Designing a minibinder against an Actinomycetes transposase

Target, a transposase from Actinomycetes (possibly one domain of it): MSCRAAVGVMRLSMRSKGLPEIPAQTAAVARAAFPQGSLAIRVRDRLAEVFADEPFADAFGVRGAPGLPPGVLSLVTVLQFAEDLTDRQAAAMAVRAIDWKYALGAELTDTGFDASVLSRFRTRLAGHGMERVVFDRLLEHCKDGGLVTAGASSAPIPPM

Starting binder: DDHDGDDDDDARQSFKLFILSILRNYLAETPRERRKIVRNLRRLAKETKNPEIRRRALEAIAR

Predicted structure:
């Protein structure tokens, strides 16, 4: 394990601002149910750092917003779009699907969230000009990893 | 202003297209997973009212 561990002076504080840790029982059940993995599990395992809360701080710094953290909600949105689900269907998946619970860091007994949370999330992002935050973080992650030839396919950016 | 929902639909559909492309090219590991993503791209191409989004979805499918 390499360079980042060596500068661990701020390690504890950085770790607390991402997706929730995956509960041990959730991880065990998800791995047993998906021995070859799933798209949701691989999104969590390979792209977790995309779904940090900090990029959304301007929109969600106001106290009194109890729902889920914006990093978690952005991950739900990615999974929702990947499966072509309505808000209601996505909320149901967060309760019913063990690979989604793995991805979201939810306890097996987690009862999920109301579907309206997802539409409010998108509306709040749009009101703060943040609808591109998830897109931009995914793009930068793939460019840094060299996995998607983002430079060669610059056309995927929103139409002009 | 409820302005036409077409702009919101276009933005969401463009984002969906991008996500499906990432999933197909970076995360999908089996032919079954790739076929599921292609099916979602076909649905997007069928449902979109934006000719540019339809064209890009069909190009992604043909790849």
């Amino acid at each position: 394990m390499s360079c980042r561990a060596a500068v661990g002076v701020m390690r504890l504080s950085m770790r607390s601002k991402g997706l929730p840790e995956i509960p041990a029982q959730t991880a065990a059940v998800a791995r047993a149910a998906f021995p070859q993995g799933s798209l949701a599990i691989r999104v969590r395992d390979r792209l977790a750092e995309v779904f940090a809360d900090e990029p959304f701080a301007d929109a969600f710094g106001v106290r009194g917003a109890p729902g889920l953290p914006p990093g978690v909600l952005s991950l739900v949105t990615v999974l929702q779009f990947a499966e072509d689900l309505t808000d209601r269907q996505a909320a149901a998946m967060a309760v019913r699907a063990i690979d989604w619970k793995y991805a979201l860091g939810a306890e097996l007994t987690d009862t999920g969230f109301d579907a309206s949370v997802l539409s409010r999330f998108r509306t709040r992002l749009a009101g703060h000009g943040m609808e591109r935050v998830v897109f931009d973080r995914l793009l930068e992650h793939c460019k840094d990893g060299g996995l998607v030839t983002a430079g060669a396919s610059s056309a995927p950016i929103p139409p002009m | 202003d409820d302005h036409d929902g077409d702009d919101d639909d276009d933005a969401r559909q463009s984002f969906k297209l991008f996500i499906l492309s990432i999933l197909r090219n970076y995360l999908a590991e089996t032919p079954r997973e790739r076929r599921k993503i292609v099916r979602n791209l076909r649905r997007l191409a069928k449902e979109t009212k934006n000719p540019e989004i339809r064209r890009r979805a069909l190009e992604a499918i043909a790849r």

All structures and effects on binding described here are computed predictions, not measurements.

1. Problem: What do Phe18→Asp and Arg43→His do to the starting binder? Solution: The variant is expected to be a much stronger binder. In the binder's first helix, Phe18 lies against target Phe135, Leu138 and Leu139; Asp18 keeps only Phe135 but adds a salt bridge to target Arg132. In the second helix, His43 hydrogen-bonds to target Asp84, replacing arginine's salt bridge, and the binder shifts position. Pairing a charge at the edge of a hydrophobic patch may help, though neither edit is tested alone. Both carry forward into the parent, the best design so far, on which the next trial builds.

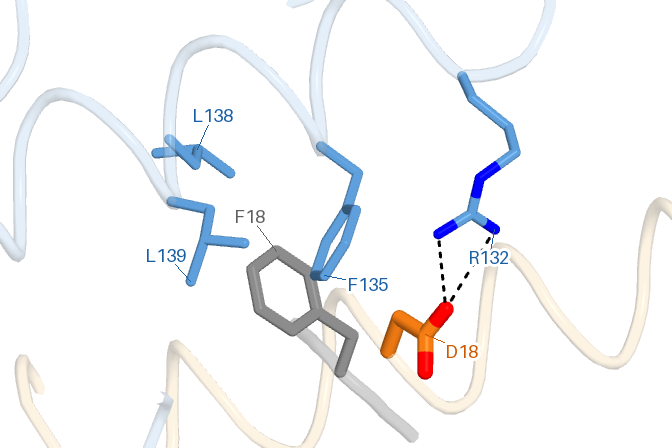
Phe18→Asp, with the old side chain gray, the new one orange, and target Arg132, Phe135, Leu138 and Leu139 blue. Throughout, dashed lines are the polar contacts of just the one model drawn; a bond that most other predictions lack is treated as absent in the text.

2. Problem: How does the parent respond to Tyr26→Gln and Ala28→Met? Solution: A much weaker binder is expected, so the parent stays. Binder Tyr26, late in the first helix, rests against target Cys142, Leu147, Val148 and Ala152, while Ala28 in the binder's loop only grazes target Leu39. The variant cannot be placed reliably, leaving its contacts unknown. Glutamine may cover this largely nonpolar patch less well than an aromatic ring.

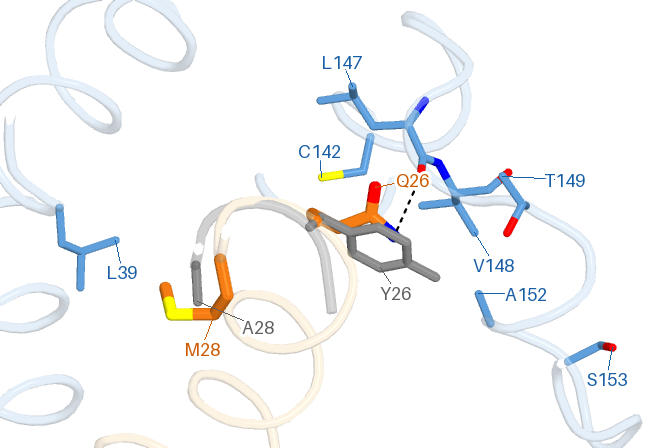
Tyr26→Gln and Ala28→Met, with target Leu39, Cys142, Leu147, Val148 and Ala152.

3. Problem: What follows from Asp18→Met with Leu23→Trp? Solution: This design is expected to be a much weaker binder and is dropped. Binder Met18 still touches target Phe135 but cannot pair with Arg132. In the first helix, binder Leu23 sits against target Val78 and Ala82, whereas Trp23 meets Leu39 instead and the pose moves. The lost charge pair and the bulky ring could both contribute.

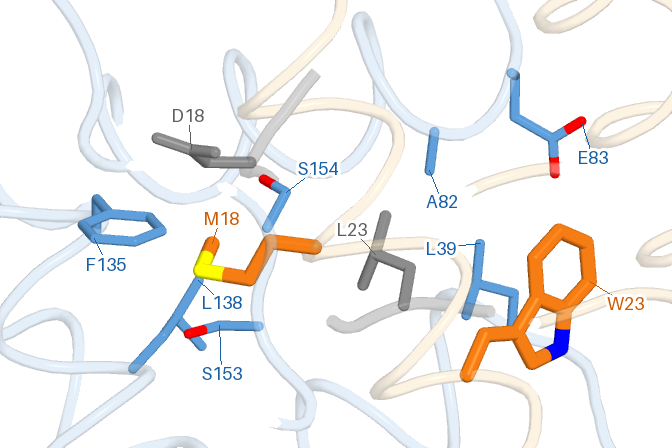
Leu23→Trp and Asp18→Met, with target Leu39, Ala82, Phe135 and Leu138.

4. Problem: What is the effect of Lys16→Phe and His43→Asn? Solution: The prediction is for a much weaker binder, and neither edit is kept. In the parent, first-helix Lys16 lies along target Phe81 and forms a salt bridge with target Asp84, which also hydrogen-bonds to binder His43. No dependable arrangement emerges for the variant. Lysine plausibly suits this spot by offering both a hydrocarbon stem and a positive tip, the latter missing from phenylalanine.

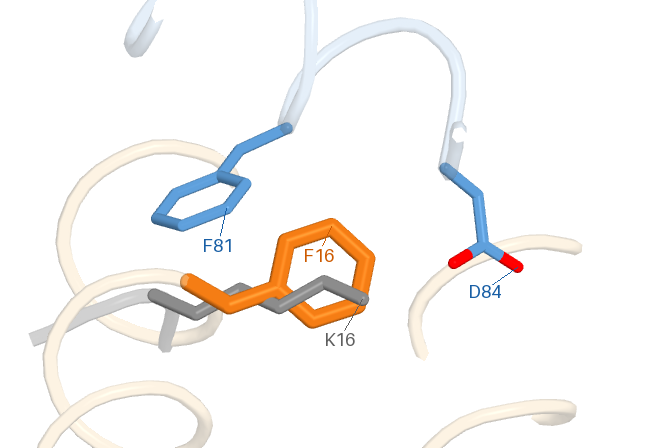
Lys16→Phe, with target Phe81 and Asp84.

5. Problem: How do the neighboring edits Tyr26→Ile and Leu27→Phe fare? Solution: They are expected to give a much weaker binder, so the parent stands. Binder Ile26 leaves tyrosine's patch around target Leu147, touching Leu47 and making a backbone hydrogen bond to Arg46. Binder Phe27 retains target Arg42 and Val43, trades Leu47 for Leu39, and loses leucine's backbone hydrogen bond to Arg42. Both replacements are hydrophobic, which suggests that shape matters here too.

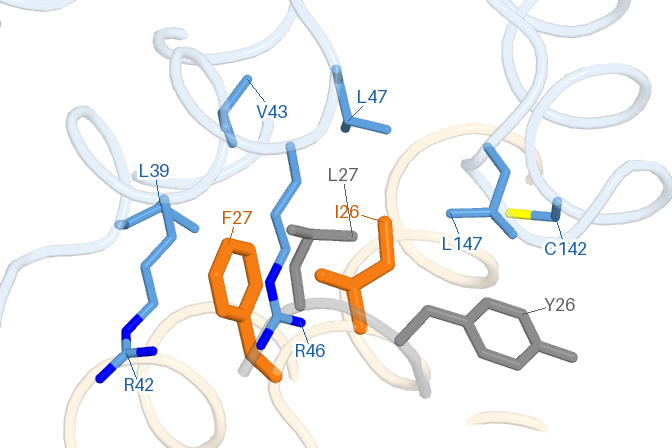
Tyr26→Ile and Leu27→Phe, with target Leu39, Arg42, Val43, Arg46, Leu47 and Leu147.

6. Problem: What happens with Leu20→Val and Ala28→Ile? Solution: The result is expected to be a much weaker binder and is set aside. First-helix Leu20 reaches target Phe81, but the shorter valine makes no lasting contact. Binder Ile28 settles against target Leu39, which alanine only brushes. Despite gains elsewhere, binder Ile19 loses target Phe81 and Phe135, and binder Leu23 loses Val78, so the helix may be less well seated.

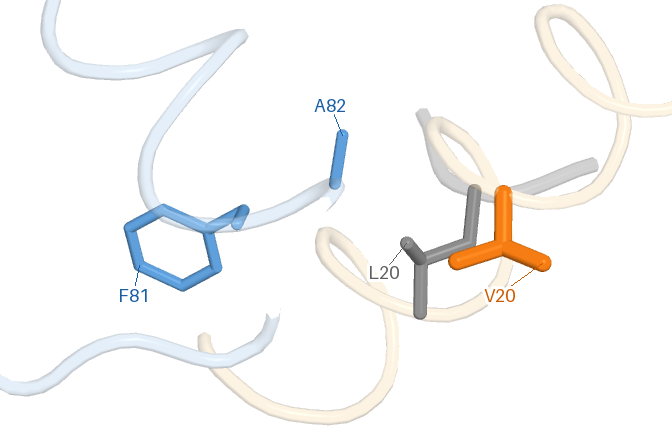
Leu20→Val, with target Phe81 and Ala82.

7. Problem: Where do Asp18→Ser and Ile19→Thr lead? Solution: A weaker binder is expected, and the parent is retained. Binder Ser18 stays beside target Phe135 without the salt bridge to Arg132. Next along the helix, Thr19 keeps isoleucine's contacts with target Val78 and Phe81 but not Phe135. The missing charge is a plausible cause, although this trial cannot separate the edits.

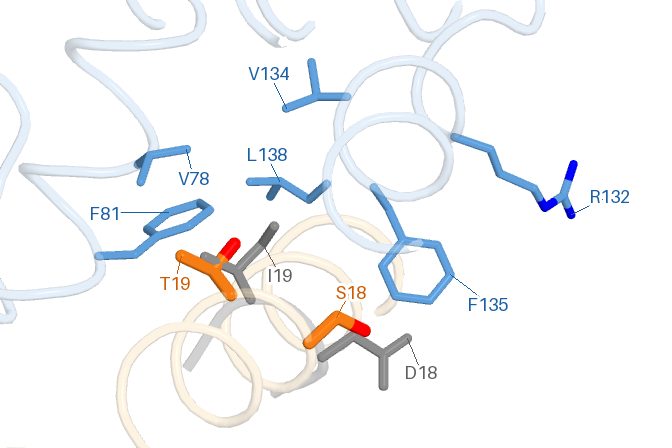
Ile19→Thr and Asp18→Ser, with target Val78, Phe81, Arg132 and Phe135.

8. Problem: What comes of Leu27→Arg plus Glu33→Gln? Solution: The pair is expected to make a much weaker binder and is discarded. Binder Leu27 nestles against target Arg42, Val43 and Leu47, while second-helix Glu33 forms a salt bridge with Arg42 and hydrogen-bonds to the backbone of target Leu39. The variant's placement is uncertain. Adding a positive charge and removing a negative one beside a target arginine is probably unfavorable.

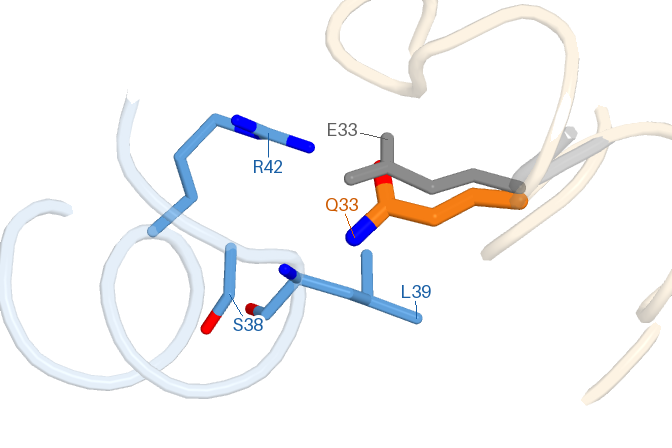
Glu33→Gln, with the variant laid onto the parent's pose beside target Ser38, Leu39 and Arg42.

9. Problem: What if Glu33→Gln is paired with Tyr26→Phe? Solution: This variant is expected to be a much weaker binder, leaving the parent in place. The binder loses the hydroxyl of the ring that meets target Leu147 and Val148, along with the charge that pairs with target Arg42. There is no trustworthy pose from which to read new contacts. Sharing Gln33 with trial 8 casts suspicion on the lost charge, but does not clear Phe26.

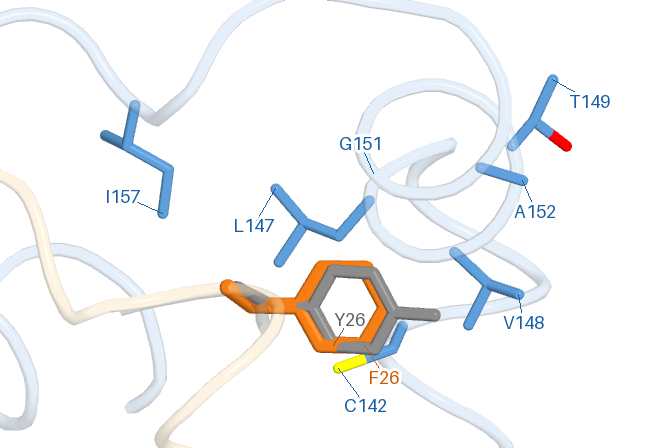
Tyr26→Phe, with target Cys142, Leu147, Val148 and Ala152.

10. Problem: How does the design do with Asp18→Met and Tyr26→Asn? Solution: It is expected to be a much weaker binder, and both edits are dropped. Binder Met18 keeps target Phe135 but forfeits the Arg132 salt bridge. Of tyrosine's partners on the target, the small, polar Asn26 retains only Leu147. Binder Leu23 also leaves target Val78, so poorer charge pairing and thinner hydrophobic cover may act together.

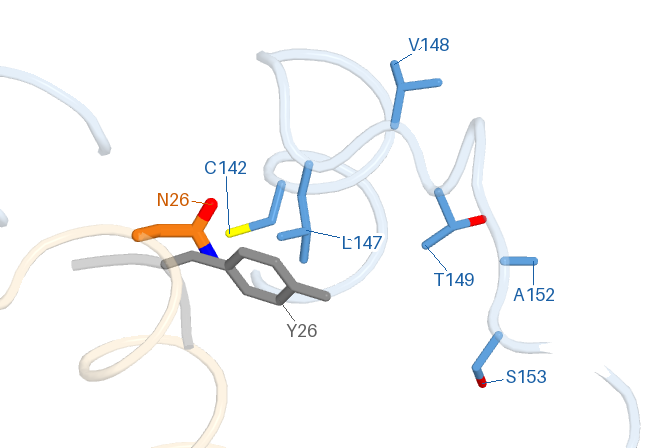
Tyr26→Asn, with target Cys142, Leu147, Val148 and Ala152.

11. Problem: What results from Asp18→Phe and Asn40→Ala? Solution: The expectation is a weaker binder, so the parent continues. Restored binder Phe18 spreads over target Phe135, Leu138 and Leu139 at the cost of the Arg132 salt bridge. Second-helix Ala40 still touches target Asp84 but lacks asparagine's hydrogen bonds to the backbone of Phe81 and Ala82. The binder shifts, and its Ile22 loses Phe135 and Leu138, perhaps because Phe18 competes for that surface.

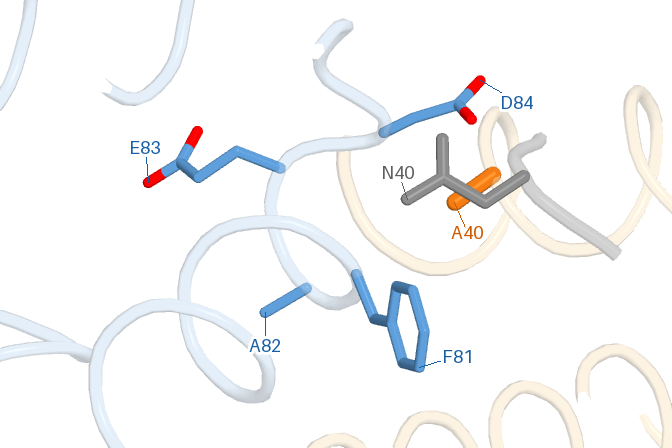
Asn40→Ala, with target Phe81, Ala82, Glu83 and Asp84.

12. Problem: How do Ser14→Asp and Lys36→Tyr affect the parent? Solution: They are expected to yield a much weaker binder and are not kept. First-helix Ser14 only skims target Arg132, whereas second-helix Lys36 lies against target Glu83 in a salt bridge. The variant has no reliably modelled position, so any pairing of Asp14 with Arg132 is unknown. Tyrosine cannot supply lysine's charge, which may explain part of the loss.

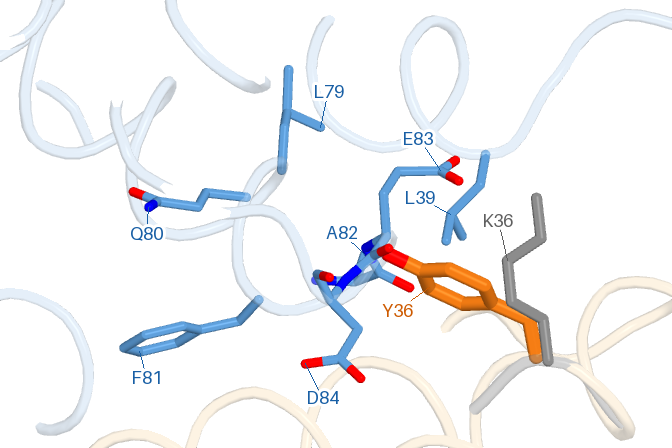
Lys36→Tyr, with the variant laid onto the parent's pose beside target Leu39, Ala82, Glu83 and Asp84.

13. Problem: What happens with Arg12→Trp and Ile19→Thr? Solution: This design is expected to be a stronger binder and becomes the parent, with both edits. First-helix Arg12 sits near the like charge of target Arg122; Trp12 instead lies against target Thr77, Phe81, Arg122, Leu125 and Glu131. Binder Thr19 keeps Val78 and Phe81 and loses Phe135, as in trial 7. Exchanging repulsion for broad ring contact is the likelier source of the gain, though Trp12 is not tested alone.

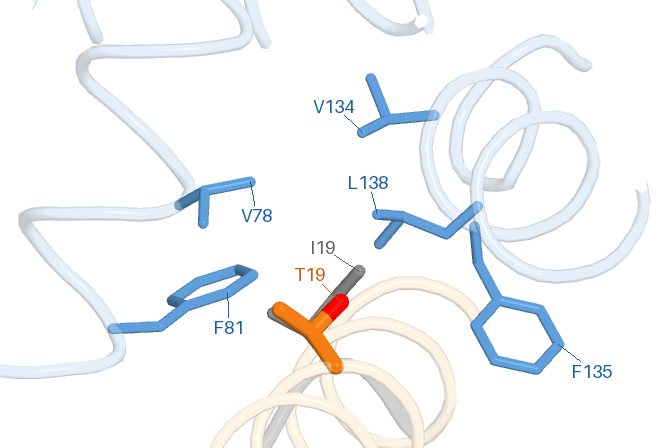
Ile19→Thr, with target Val78, Phe81 and Phe135.

14. Problem: What do Lys16→Arg and Asp18→Thr bring? Solution: A weaker binder is expected, so the trial 13 parent stays. Binder Arg16 preserves lysine's contact with target Phe81 and its salt bridge to Asp84. Binder Thr18 touches Phe135 but loses the bridge to Arg132. The pose changes, parting binder Leu20 from Phe81 and Leu23 from Val78. The missing acid is again a reasonable suspect, though arginine's bulk may also matter.

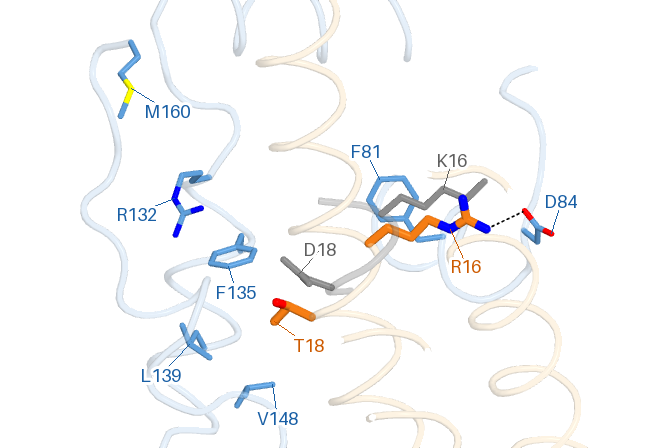
Asp18→Thr and Lys16→Arg, with target Phe81, Asp84, Arg132 and Phe135.

15. Problem: How does the first helix take Ala11→Leu and Ile22→Lys? Solution: The variant is expected to be a much weaker binder and is dropped. Both positions keep their target partners: Glu131 for binder residue 11, and Phe135 and Leu138 for residue 22. However, binder Thr19 and Leu20 lose Phe81, and Leu23 loses Val78. A charge on a hydrophobic surface, or extra bulk at position 11, may unsettle the helix.

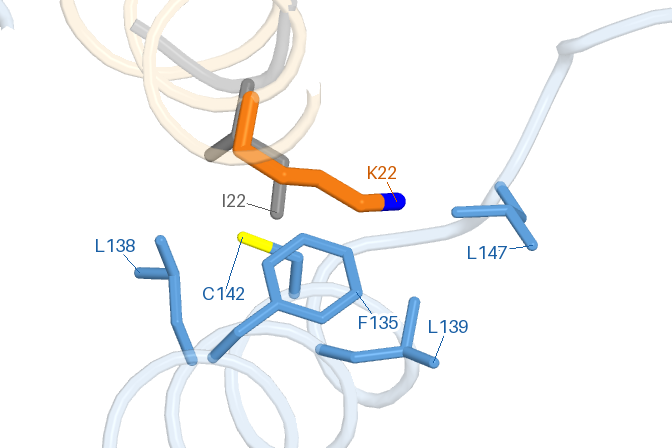
Ile22→Lys, with target Phe135, Leu138, Leu139 and Cys142.

16. Problem: What is the outcome of Lys16→Arg with Leu20→Tyr? Solution: A much weaker binder is predicted, and the parent is unchanged. Binder Arg16 again holds target Phe81 and Asp84. Binder Tyr20 keeps leucine's Phe81 contact, adds Ala82 and hydrogen-bonds to the Phe81 backbone. Yet binder Thr19 loses Val78 and Phe81, and Leu23 loses Val78, suggesting that the larger side chains prop their neighbors away from the target.

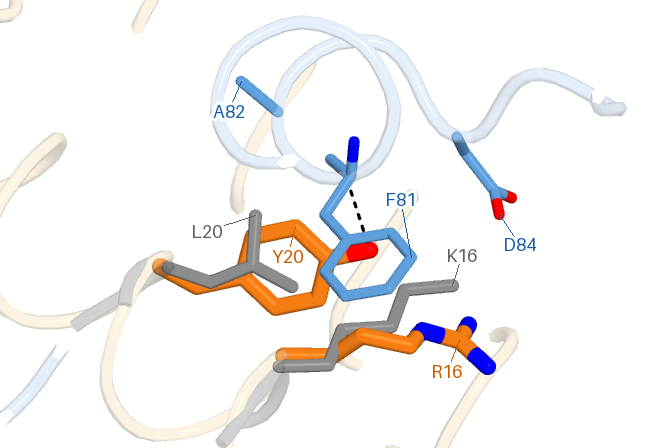
Leu20→Tyr and Lys16→Arg, with target Phe81, Ala82 and Asp84.

17. Problem: How do Ala11→Gly and Ile22→Leu compare with the parent? Solution: They are expected to produce a weaker binder, and neither carries forward. Binder Gly11 retains only a trace of alanine's contact with target Glu131. Binder Leu22 keeps target Leu138 but exchanges Phe135 for Cys142. Glycine's tendency to destabilize helices and the altered branching at position 22 are both possible causes.

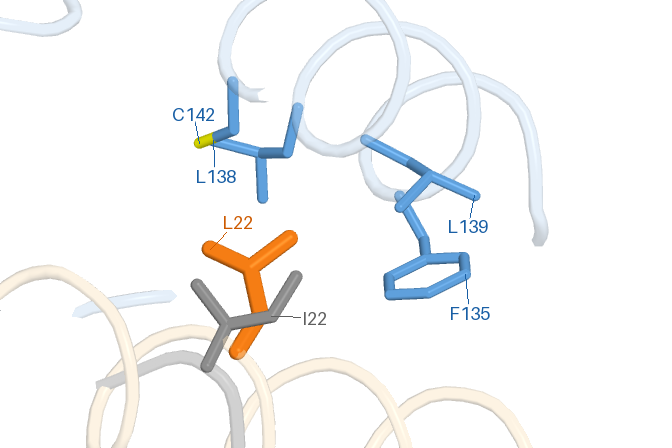
Ile22→Leu, with target Phe135, Leu138, Leu139 and Cys142.

18. Problem: What follows from Asp8→Arg and Asn40→Ala? Solution: The variant is expected to be a stronger binder, and both edits enter the parent. Early in the first helix, Asp8 has no consistent partner, whereas Arg8 reaches target Ala126. Binder Ala40 gives up the hydrogen bonds to the target backbone but stays against Asp84, and binder His43 now rests against Asp84 too. Binder Leu23 loses target Ala82. These mixed changes do not clearly explain the gain, and Ala40 also appears in the losing trial 11.

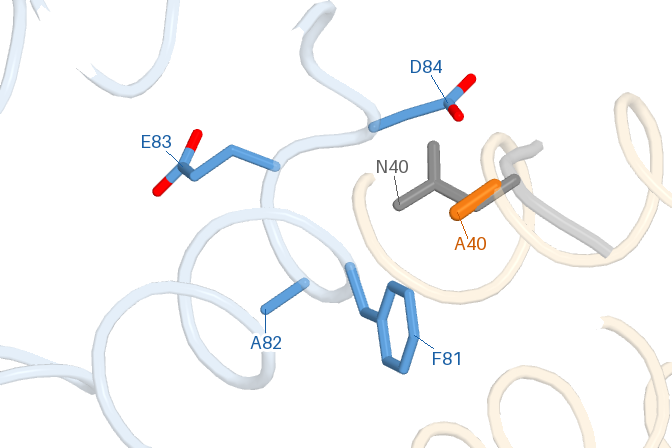
Asn40→Ala, with target Phe81, Ala82, Glu83 and Asp84.

19. Problem: What is the effect of Asp18→Ile and Tyr26→Ile? Solution: This design is expected to be a much weaker binder, so the parent stands. Binder Ile18 keeps target Phe135 without the Arg132 salt bridge, and binder Ile26 keeps target Leu147 while swapping Val148 for Cys142. Binder Leu20 and Ile22 lose Phe81 and Phe135, respectively. Hydrophobic contact alone seems unable to replace the acid and the ring together.

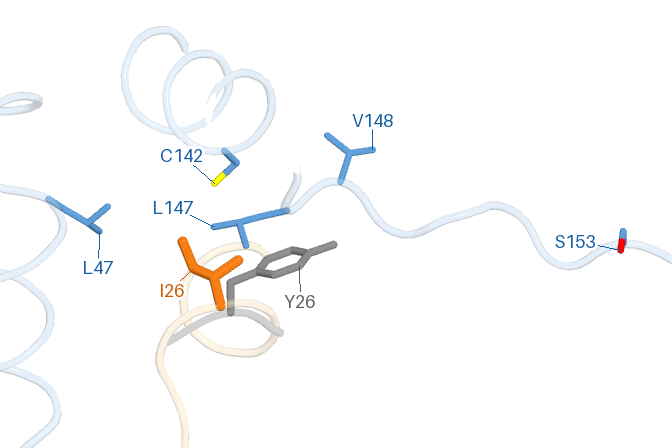
Tyr26→Ile, with target Leu47, Cys142, Leu147 and Val148.

The best design overall comes from trial 18 and is expected to be a much stronger binder than the start. It carries Asp8→Arg, Arg12→Trp, Phe18→Asp, Ile19→Thr, Asn40→Ala and Arg43→His, and its interface is predicted with confidence.

Final binder: DDHDGDDRDDAWQSFKLDTLSILRNYLAETPRERRKIVRALRHLAKETKNPEIRRRALEAIAR

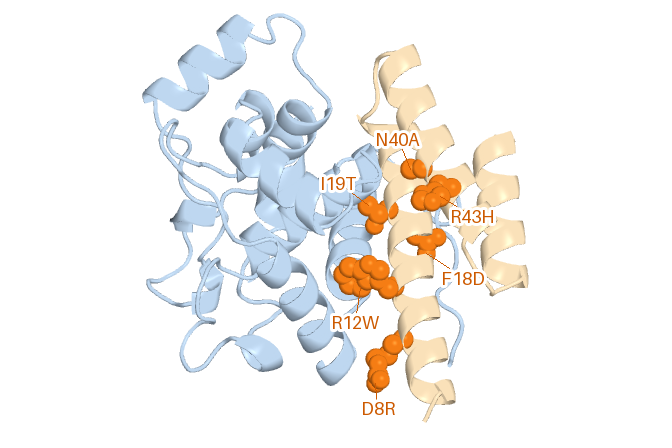
The whole final complex, with the target pale blue, the binder pale orange, and side chains that differ from the start as orange spheres.

Because the edits come in pairs, what this target wants at any single position is an inference. The predictions favor a first helix with a closely fitted, mostly hydrophobic face. Aromatic Trp12 and Phe15 on the binder cover target Thr77, Phe81 and Glu131, while the binder's medium-sized Thr19, Leu20 and Leu23 share target Val78 and Phe81. Further along, binder Ile22 meets target Phe135, Leu138 and Leu139, binder Tyr26 covers Leu147 and Val148, and binder Leu27 fits beside Val43 and Leu47.

Around that face, the predictions favor complementary charges: binder Asp18 for target Arg132, Lys16 for target Asp84, Lys36 for target Glu83, and Glu29 and Glu33 for target Arg42. They disfavor designs that remove the charge at binder position 16, 18, 33 or 36, replace Tyr26, or place a positive side chain at 12, 22 or 27. They also argue against resizing Leu20 or enlarging Leu23, since a new local contact may count for little when the rest of the helix loses its hold on target Val78 or Phe81.